The target is an Initiator Rep protein domain-containing protein from Enterococcus, possibly just one domain of it.

Target sequence: MRKIVANPIELRDAIRCEKKEIALTSGFANMMRPFAEFQKRTKKEMSINEVTEAVDLPASVVLAFDSKTMDKLFKTYQVVVNEDTAKGVELEYVHV

Starting minibinder: MSDRERLRAELHRVVREMREAGEPPEEVVAAVDRVLSANPGIELEFEPDPNLDDLTQAALIVVRKRHRRAREAAAAQ

Folding the sequences together gives this model.
Amino acid sequence: MRKIVANPIELRDAIRCEKKEIALTSGFANMMRPFAEFQKRTKKEMSINEVTEAVDLPASVVLAFDSKTMDKLFKTYQVVVNEDTAKGVELEYVHV
Amino acid sequence: MSDRERLRAELHRVVREMREAGEPPEEVVAAVDRVLSANPGIELEFEPDPNLDDLTQAALIVVRKRHRRAREAAAAQ
């Protein structure tokens, strides 16, 4: 079952509940794109502090992600980014 | 109670009160910045500081990054 989330709080809650597939709405996907692209480039786990040093993120994103959420995001999810021009950016987290 | 413990307590109080009031994230960051500016010379020992809750630590990270960037920009001129 696919959970659709529109903001950082909903994403955090979906990750905490270990939803199998999490799809971001278009506007939120655009906001999260720098984080998702950085996540795809790196092969190592990173804290929100480390990510925030490397990537510019809105305070709303940084303040939503605690260490538990970051841990789950890097250890148990894969990010899928689709840049289809018809729909803009599509972003999904898939539990592994 | 040490100065560090007092600073941590003040940061926690401000962040918690603002979170409960539903203040926007940027206002939370601004308040943390003001608390730190009011307490120059007090250094928290750890990054991340294990004695700060996650929300307060996140706000502190944002403030510290902005201060570092401001210093770097000034040095580049």

All structures and binding effects here are computed rather than measured, and may be mistaken.

## Candidate 1: D54E

Binder D54, in helix 3, sits near the target's D66, another negative charge. Does the D54E variant enhance binding to the target?

Result: Yes, it enhances predicted binding and becomes the reference, the design that further mutations build on. E54 rests against target S67 and hydrogen-bonds to its side chain and backbone, which likely explains the gain.

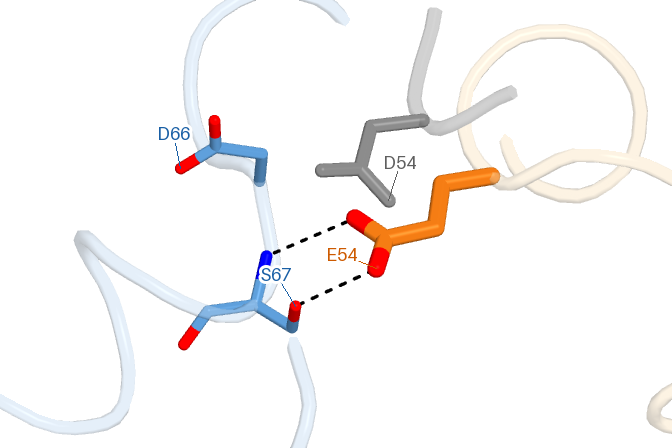
D54E beside target D66 and S67, with the old side chain gray, the new one orange and target residues blue. Throughout, dashed lines are the polar contacts of just the one model drawn; the text counts only contacts that most of the models share.

## Candidate 2: E54L

Leucine replaces binder E54, the hydrogen-bonding partner of target S67. Would E54L make the binder better?

Result: Probably not; it looks far worse, and no reliable bound structure emerges. Leucine's side chain cannot form hydrogen bonds, a plausible cause.

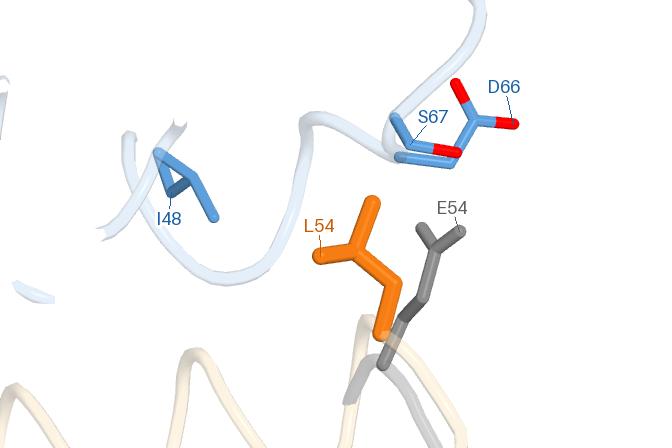
E54L with target I48, D66 and S67.

## Candidate 3: E54F/A58P

In binder helix 3, E54 bonds to target S67 and A58 lies against target V62. Is binding impaired by E54F/A58P?

Result: Yes, predicted binding is severely impaired, leaving the binder's placement uncertain. Phenylalanine cannot keep the hydrogen bonds and proline tends to break helices, so either could be responsible.

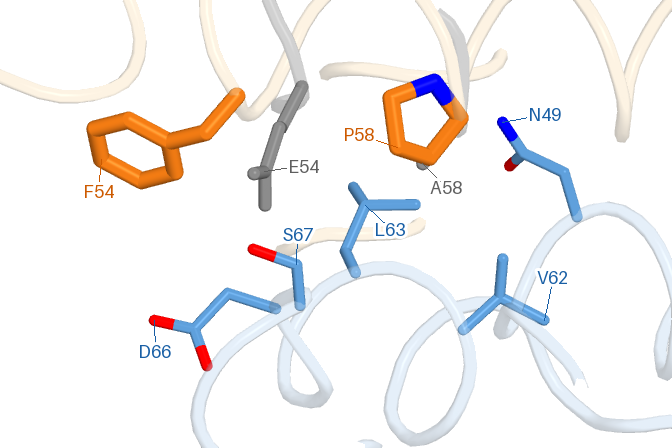
E54F/A58P laid onto the reference's pose, with target N49, V62, L63, D66 and S67.

## Candidate 4: P25N/L55F

Binder P25, in helix 2, nestles against target A59 and S60, while L55 in helix 3 meets target L63. Does P25N/L55F reduce binding?

Result: Yes, it sharply reduces predicted binding, with no convincing complex. Either a polar asparagine or a bulky phenylalanine might disturb this mostly nonpolar patch.

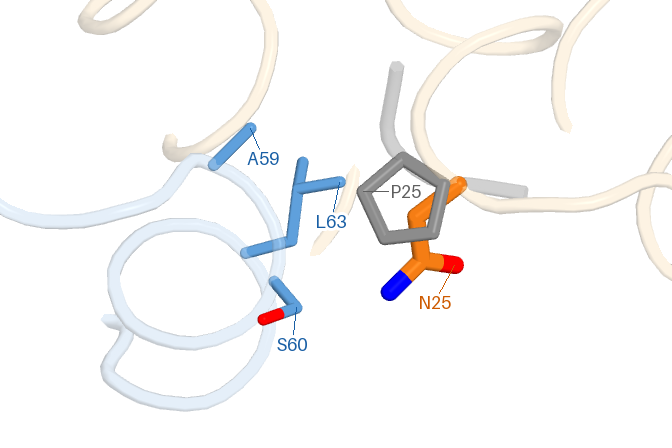
P25N with target A59, S60 and L63.

## Candidate 5: E47D/K65R

Binder loop residue E47 lies near the like-charged target E53. K65, in binder helix 3, touches target T52 and hydrogen-bonds to the backbone of T52 and V55. Does E47D/K65R enhance binding?

Result: No, it greatly reduces modelled binding, and the binder finds no dependable position. Both charges are conserved, so side-chain shape may matter at one site or both.

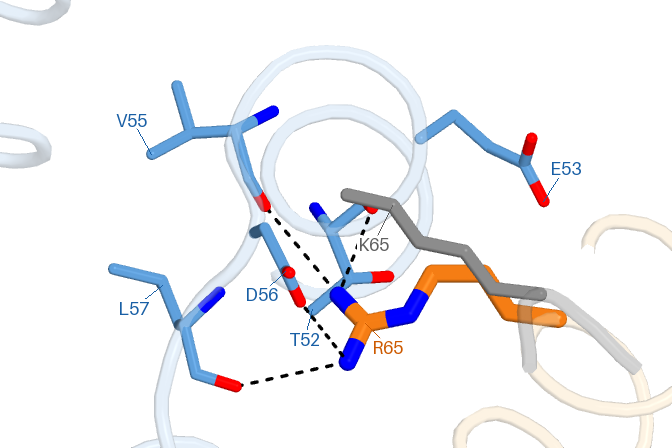
K65R with target T52, E53, V55, D56 and L57.

## Candidate 6: E26M/K65A

Binder E26, in helix 2, only grazes target A59, while binder K65 bonds to the target backbone at T52 and V55. Would E26M/K65A make the binder better?

Result: Probably not; it looks much worse. With two charged side chains gone and no trustworthy structure, the loss cannot be assigned to either mutation.

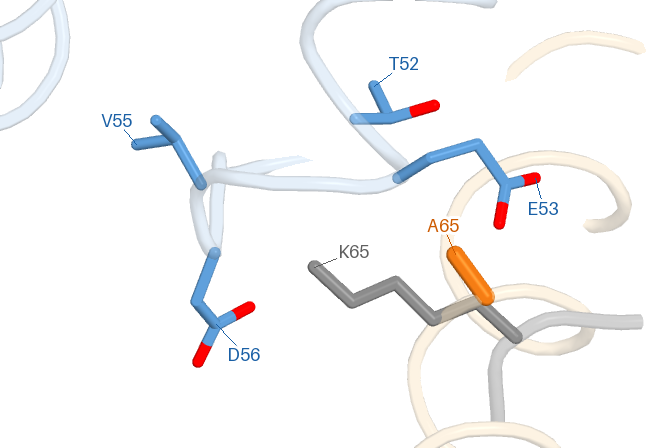
K65A with target T52, E53, V55 and D56.

## Candidate 7: P25T

Threonine replaces binder P25 beside target A59 and S60. Is binding impaired by P25T?

Result: Yes, heavily, according to the prediction, which settles on no clear complex. A branched, polar side chain may fit this spot poorly.

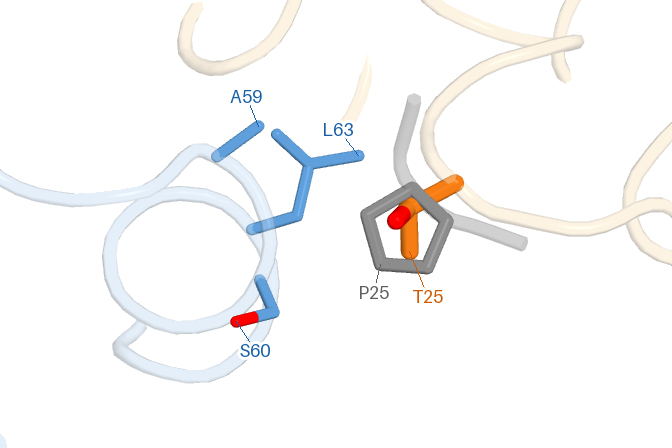
P25T with target A59, S60 and L63.

## Candidate 8: R68M

Binder R68, in helix 3, forms a salt bridge with target E53. Does R68M reduce binding?

Result: Yes, it reduces expected binding. M68 makes no lasting target contact. Binder Q57 and A58 gain contacts with target N49, binder I61 meets target E53, and binder E47 no longer sits near that acid, but losing the arginine apparently outweighs all this.

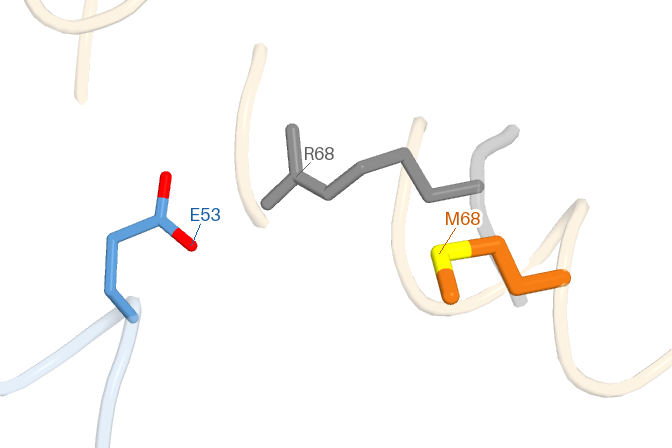
R68M with target E53.

## Candidate 9: P25Y/A58M

Larger residues replace binder P25, which touches target A59 and S60, and binder A58, which touches target V62. Does P25Y/A58M enhance binding?

Result: No, computed binding falls steeply, and the docking is uncertain. Added bulk at either site may hold the proteins apart.

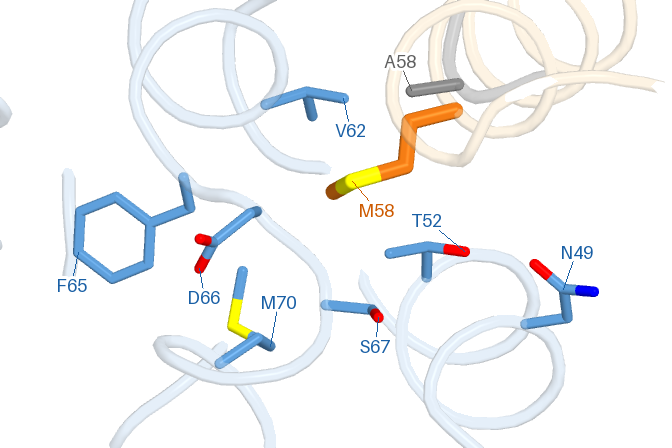
A58M with target N49, T52, V62, F65, D66, S67 and M70.

## Candidate 10: A58N

Binder A58, resting on target V62, becomes asparagine. Would A58N make the binder better?

Result: Probably, yes; it looks far better, and the reference now carries D54E/A58N. N58 hydrogen-bonds to the backbone of target V62 and F65 and fits against V62 and L63. The binder's own V62 also reaches target A59. The compact amide likely helps by satisfying backbone groups that a methyl cannot.

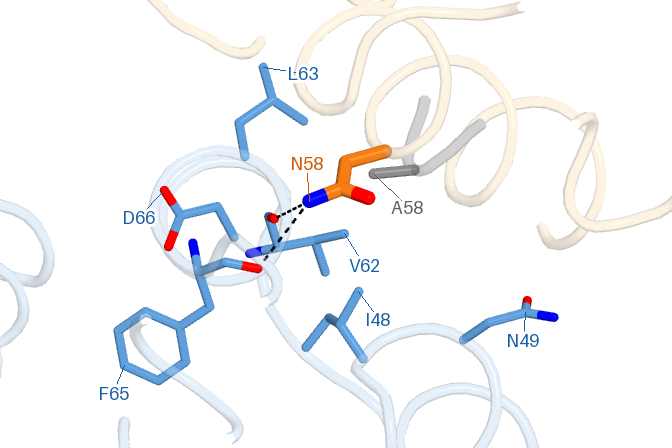
A58N with target I48, N49, V62, L63, F65 and D66.

## Candidate 11: E54D/I61T

Binder E54 bonds to target S67 close to D66, and I61, further along binder helix 3, leans on target N49. Is binding impaired by E54D/I61T?

Result: No, predicted binding is roughly preserved, and the reference stays. Unlike in the starting design, D54 bonds to target S67, so the shorter acid can reach in this setting. T61 adds a hydrogen bond to target N49, while binder V62 loses target A59; these changes may offset each other.

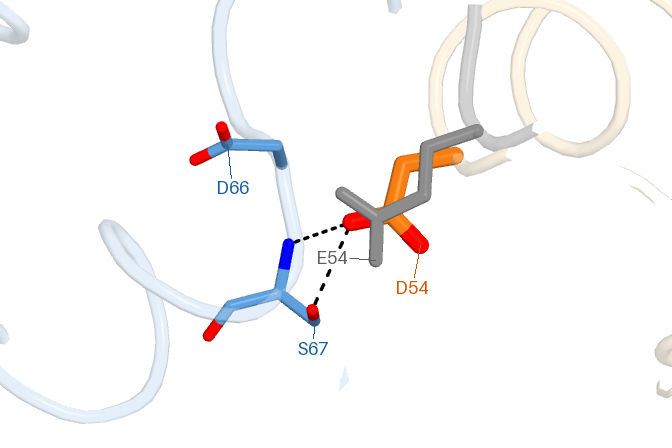
E54D with target D66 and S67.

## Candidate 12: V28W

Binder V28, in helix 2, makes a hydrophobic contact with target L63. Does V28W reduce binding?

Result: Yes, it greatly reduces modelled binding. W28 still meets target L63, but binder L55 loses that contact and binder E54 no longer fits snugly against target S67. The large ring probably nudges the surfaces apart.

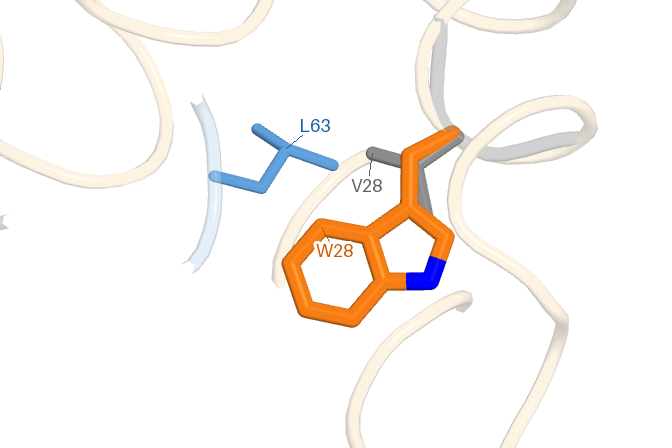
V28W with target L63.

## Candidate 13: E54S

Serine replaces binder E54, which bonds to target S67 but lies near the negative D66. Does E54S enhance binding?

Result: No, it reduces predicted binding. S54 merely brushes target D66 and seems too short to bond with S67. Relieving like-charge pairs, here and between binder E47 and target E53, apparently does not compensate.

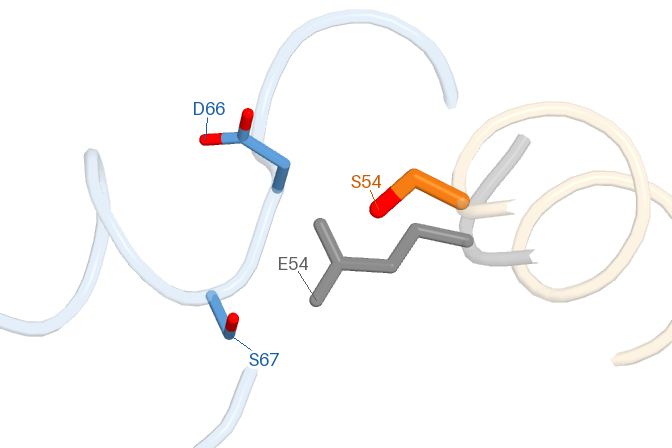
E54S with target D66 and S67.

## Candidate 14: E26L

Leucine replaces binder E26, which lightly contacts target A59. Would E26L make the binder better?

Result: Probably not; it looks far worse and yields no credible complex. The contacts do not explain so large a loss.

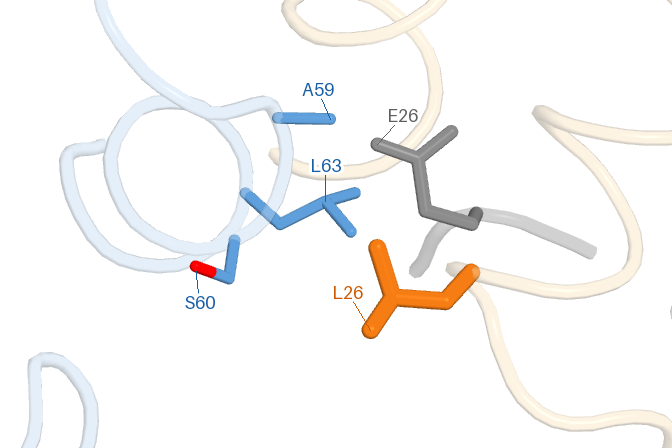
E26L with target A59, S60 and L63.

## Candidate 15: P25F

An aromatic side chain replaces binder P25 against target A59 and S60. Is binding impaired by P25F?

Result: Yes, computed binding is badly impaired, with no reliable placement. Phenylalanine is probably too large for this close approach.

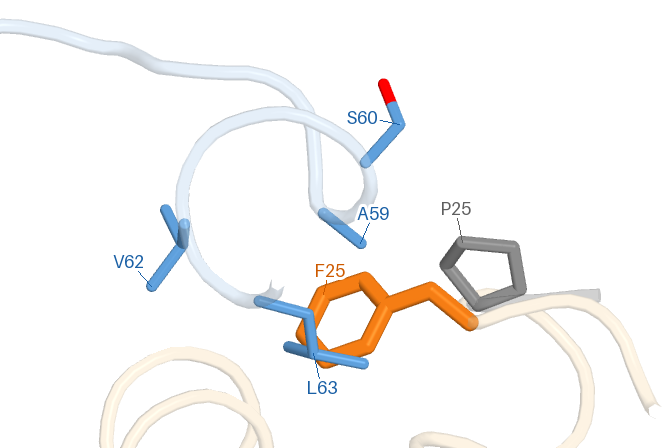
P25F laid onto the reference's pose, with target A59, S60, V62 and L63.

## Candidate 16: E54K

This mutation reverses the charge of binder E54, which bonds to target S67 beside the acidic D66. Does E54K reduce binding?

Result: Yes, it strongly reduces predicted binding, and the bound arrangement is unresolved. Lysine could attract target D66, but it cannot accept hydrogen bonds as a carboxylate does, which may matter more.

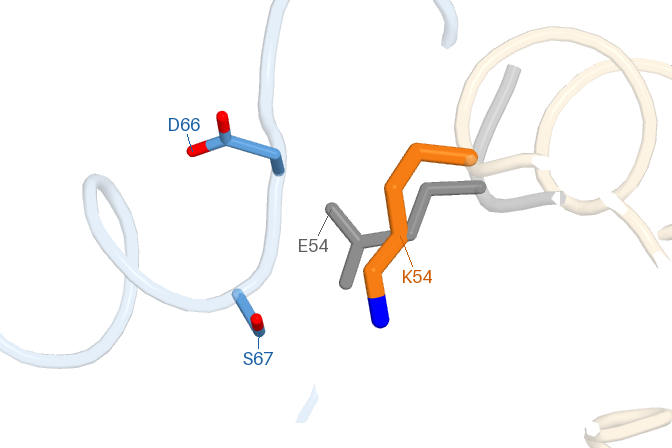
E54K with target D66 and S67.

## Candidate 17: P25A/K65A

Binder P25 sits against target A59 and S60. Binder K65 bonds to the backbone of target T52 and V55 and forms a salt bridge with D56. Does P25A/K65A enhance binding?

Result: Yes, it enhances predicted binding and becomes the reference. A25 keeps both of proline's contacts. A65 only skims target T52, but binder R69 takes over the backbone bonds and lies against target D56, which may make the lysine dispensable. Binder R68 loses its salt bridge to target E53, and binder E54 loses its packing against target S67 while keeping the hydrogen bonds. Neither mutation can be credited alone.

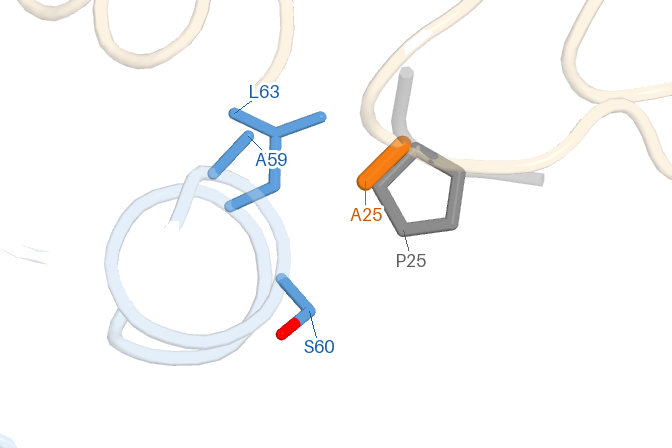
P25A with target A59, S60 and L63.

## What the target wants

The best design is candidate 17, carrying P25A/D54E/A58N/K65A. It is predicted to bind far better than the start, with a confidently modelled interface.

Final sequence: MSDRERLRAELHRVVREMREAGEPAEEVVAAVDRVLSANPGIELEFEPDPNLDELTQNALIVVRARHRRAREAAAAQ

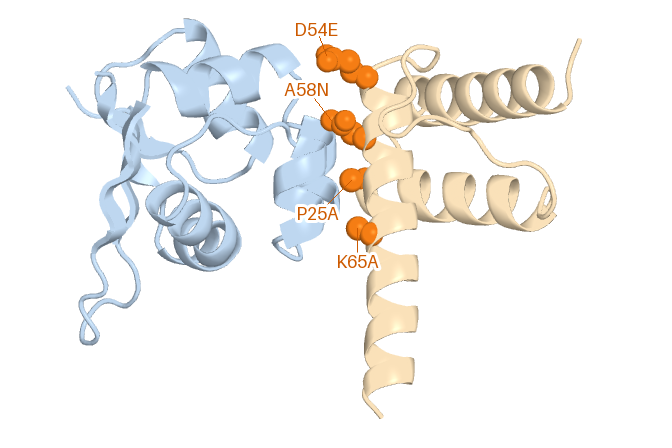
The final complex, with the target pale blue, the binder pale orange and the side chains of P25A/D54E/A58N/K65A as orange spheres.

The predictions favor hydrogen bonds from binder helix 3 to the target's backbone. These come from an acid at 54 for target S67, asparagine at 58 for target V62 and F65, and a long basic side chain, K65 or R69, for target T52 and V55. Arginine is also preferred to methionine at binder position 68, beside target E53.

Around these bonds, they favor compact nonpolar packing: alanine or proline at binder position 25 against target A59 and S60, binder V28 and L55 against target L63, and binder V62 against target A59 and V62. Binder I61 covers target N49 and T52, and threonine appears tolerated there alongside E54D.

They disfavor bulky or polar residues at binder position 25, tryptophan at 28, and loss of the acid at 54. Hydrophobic replacement of binder E26 also looks costly, even though that residue makes little contact with the target.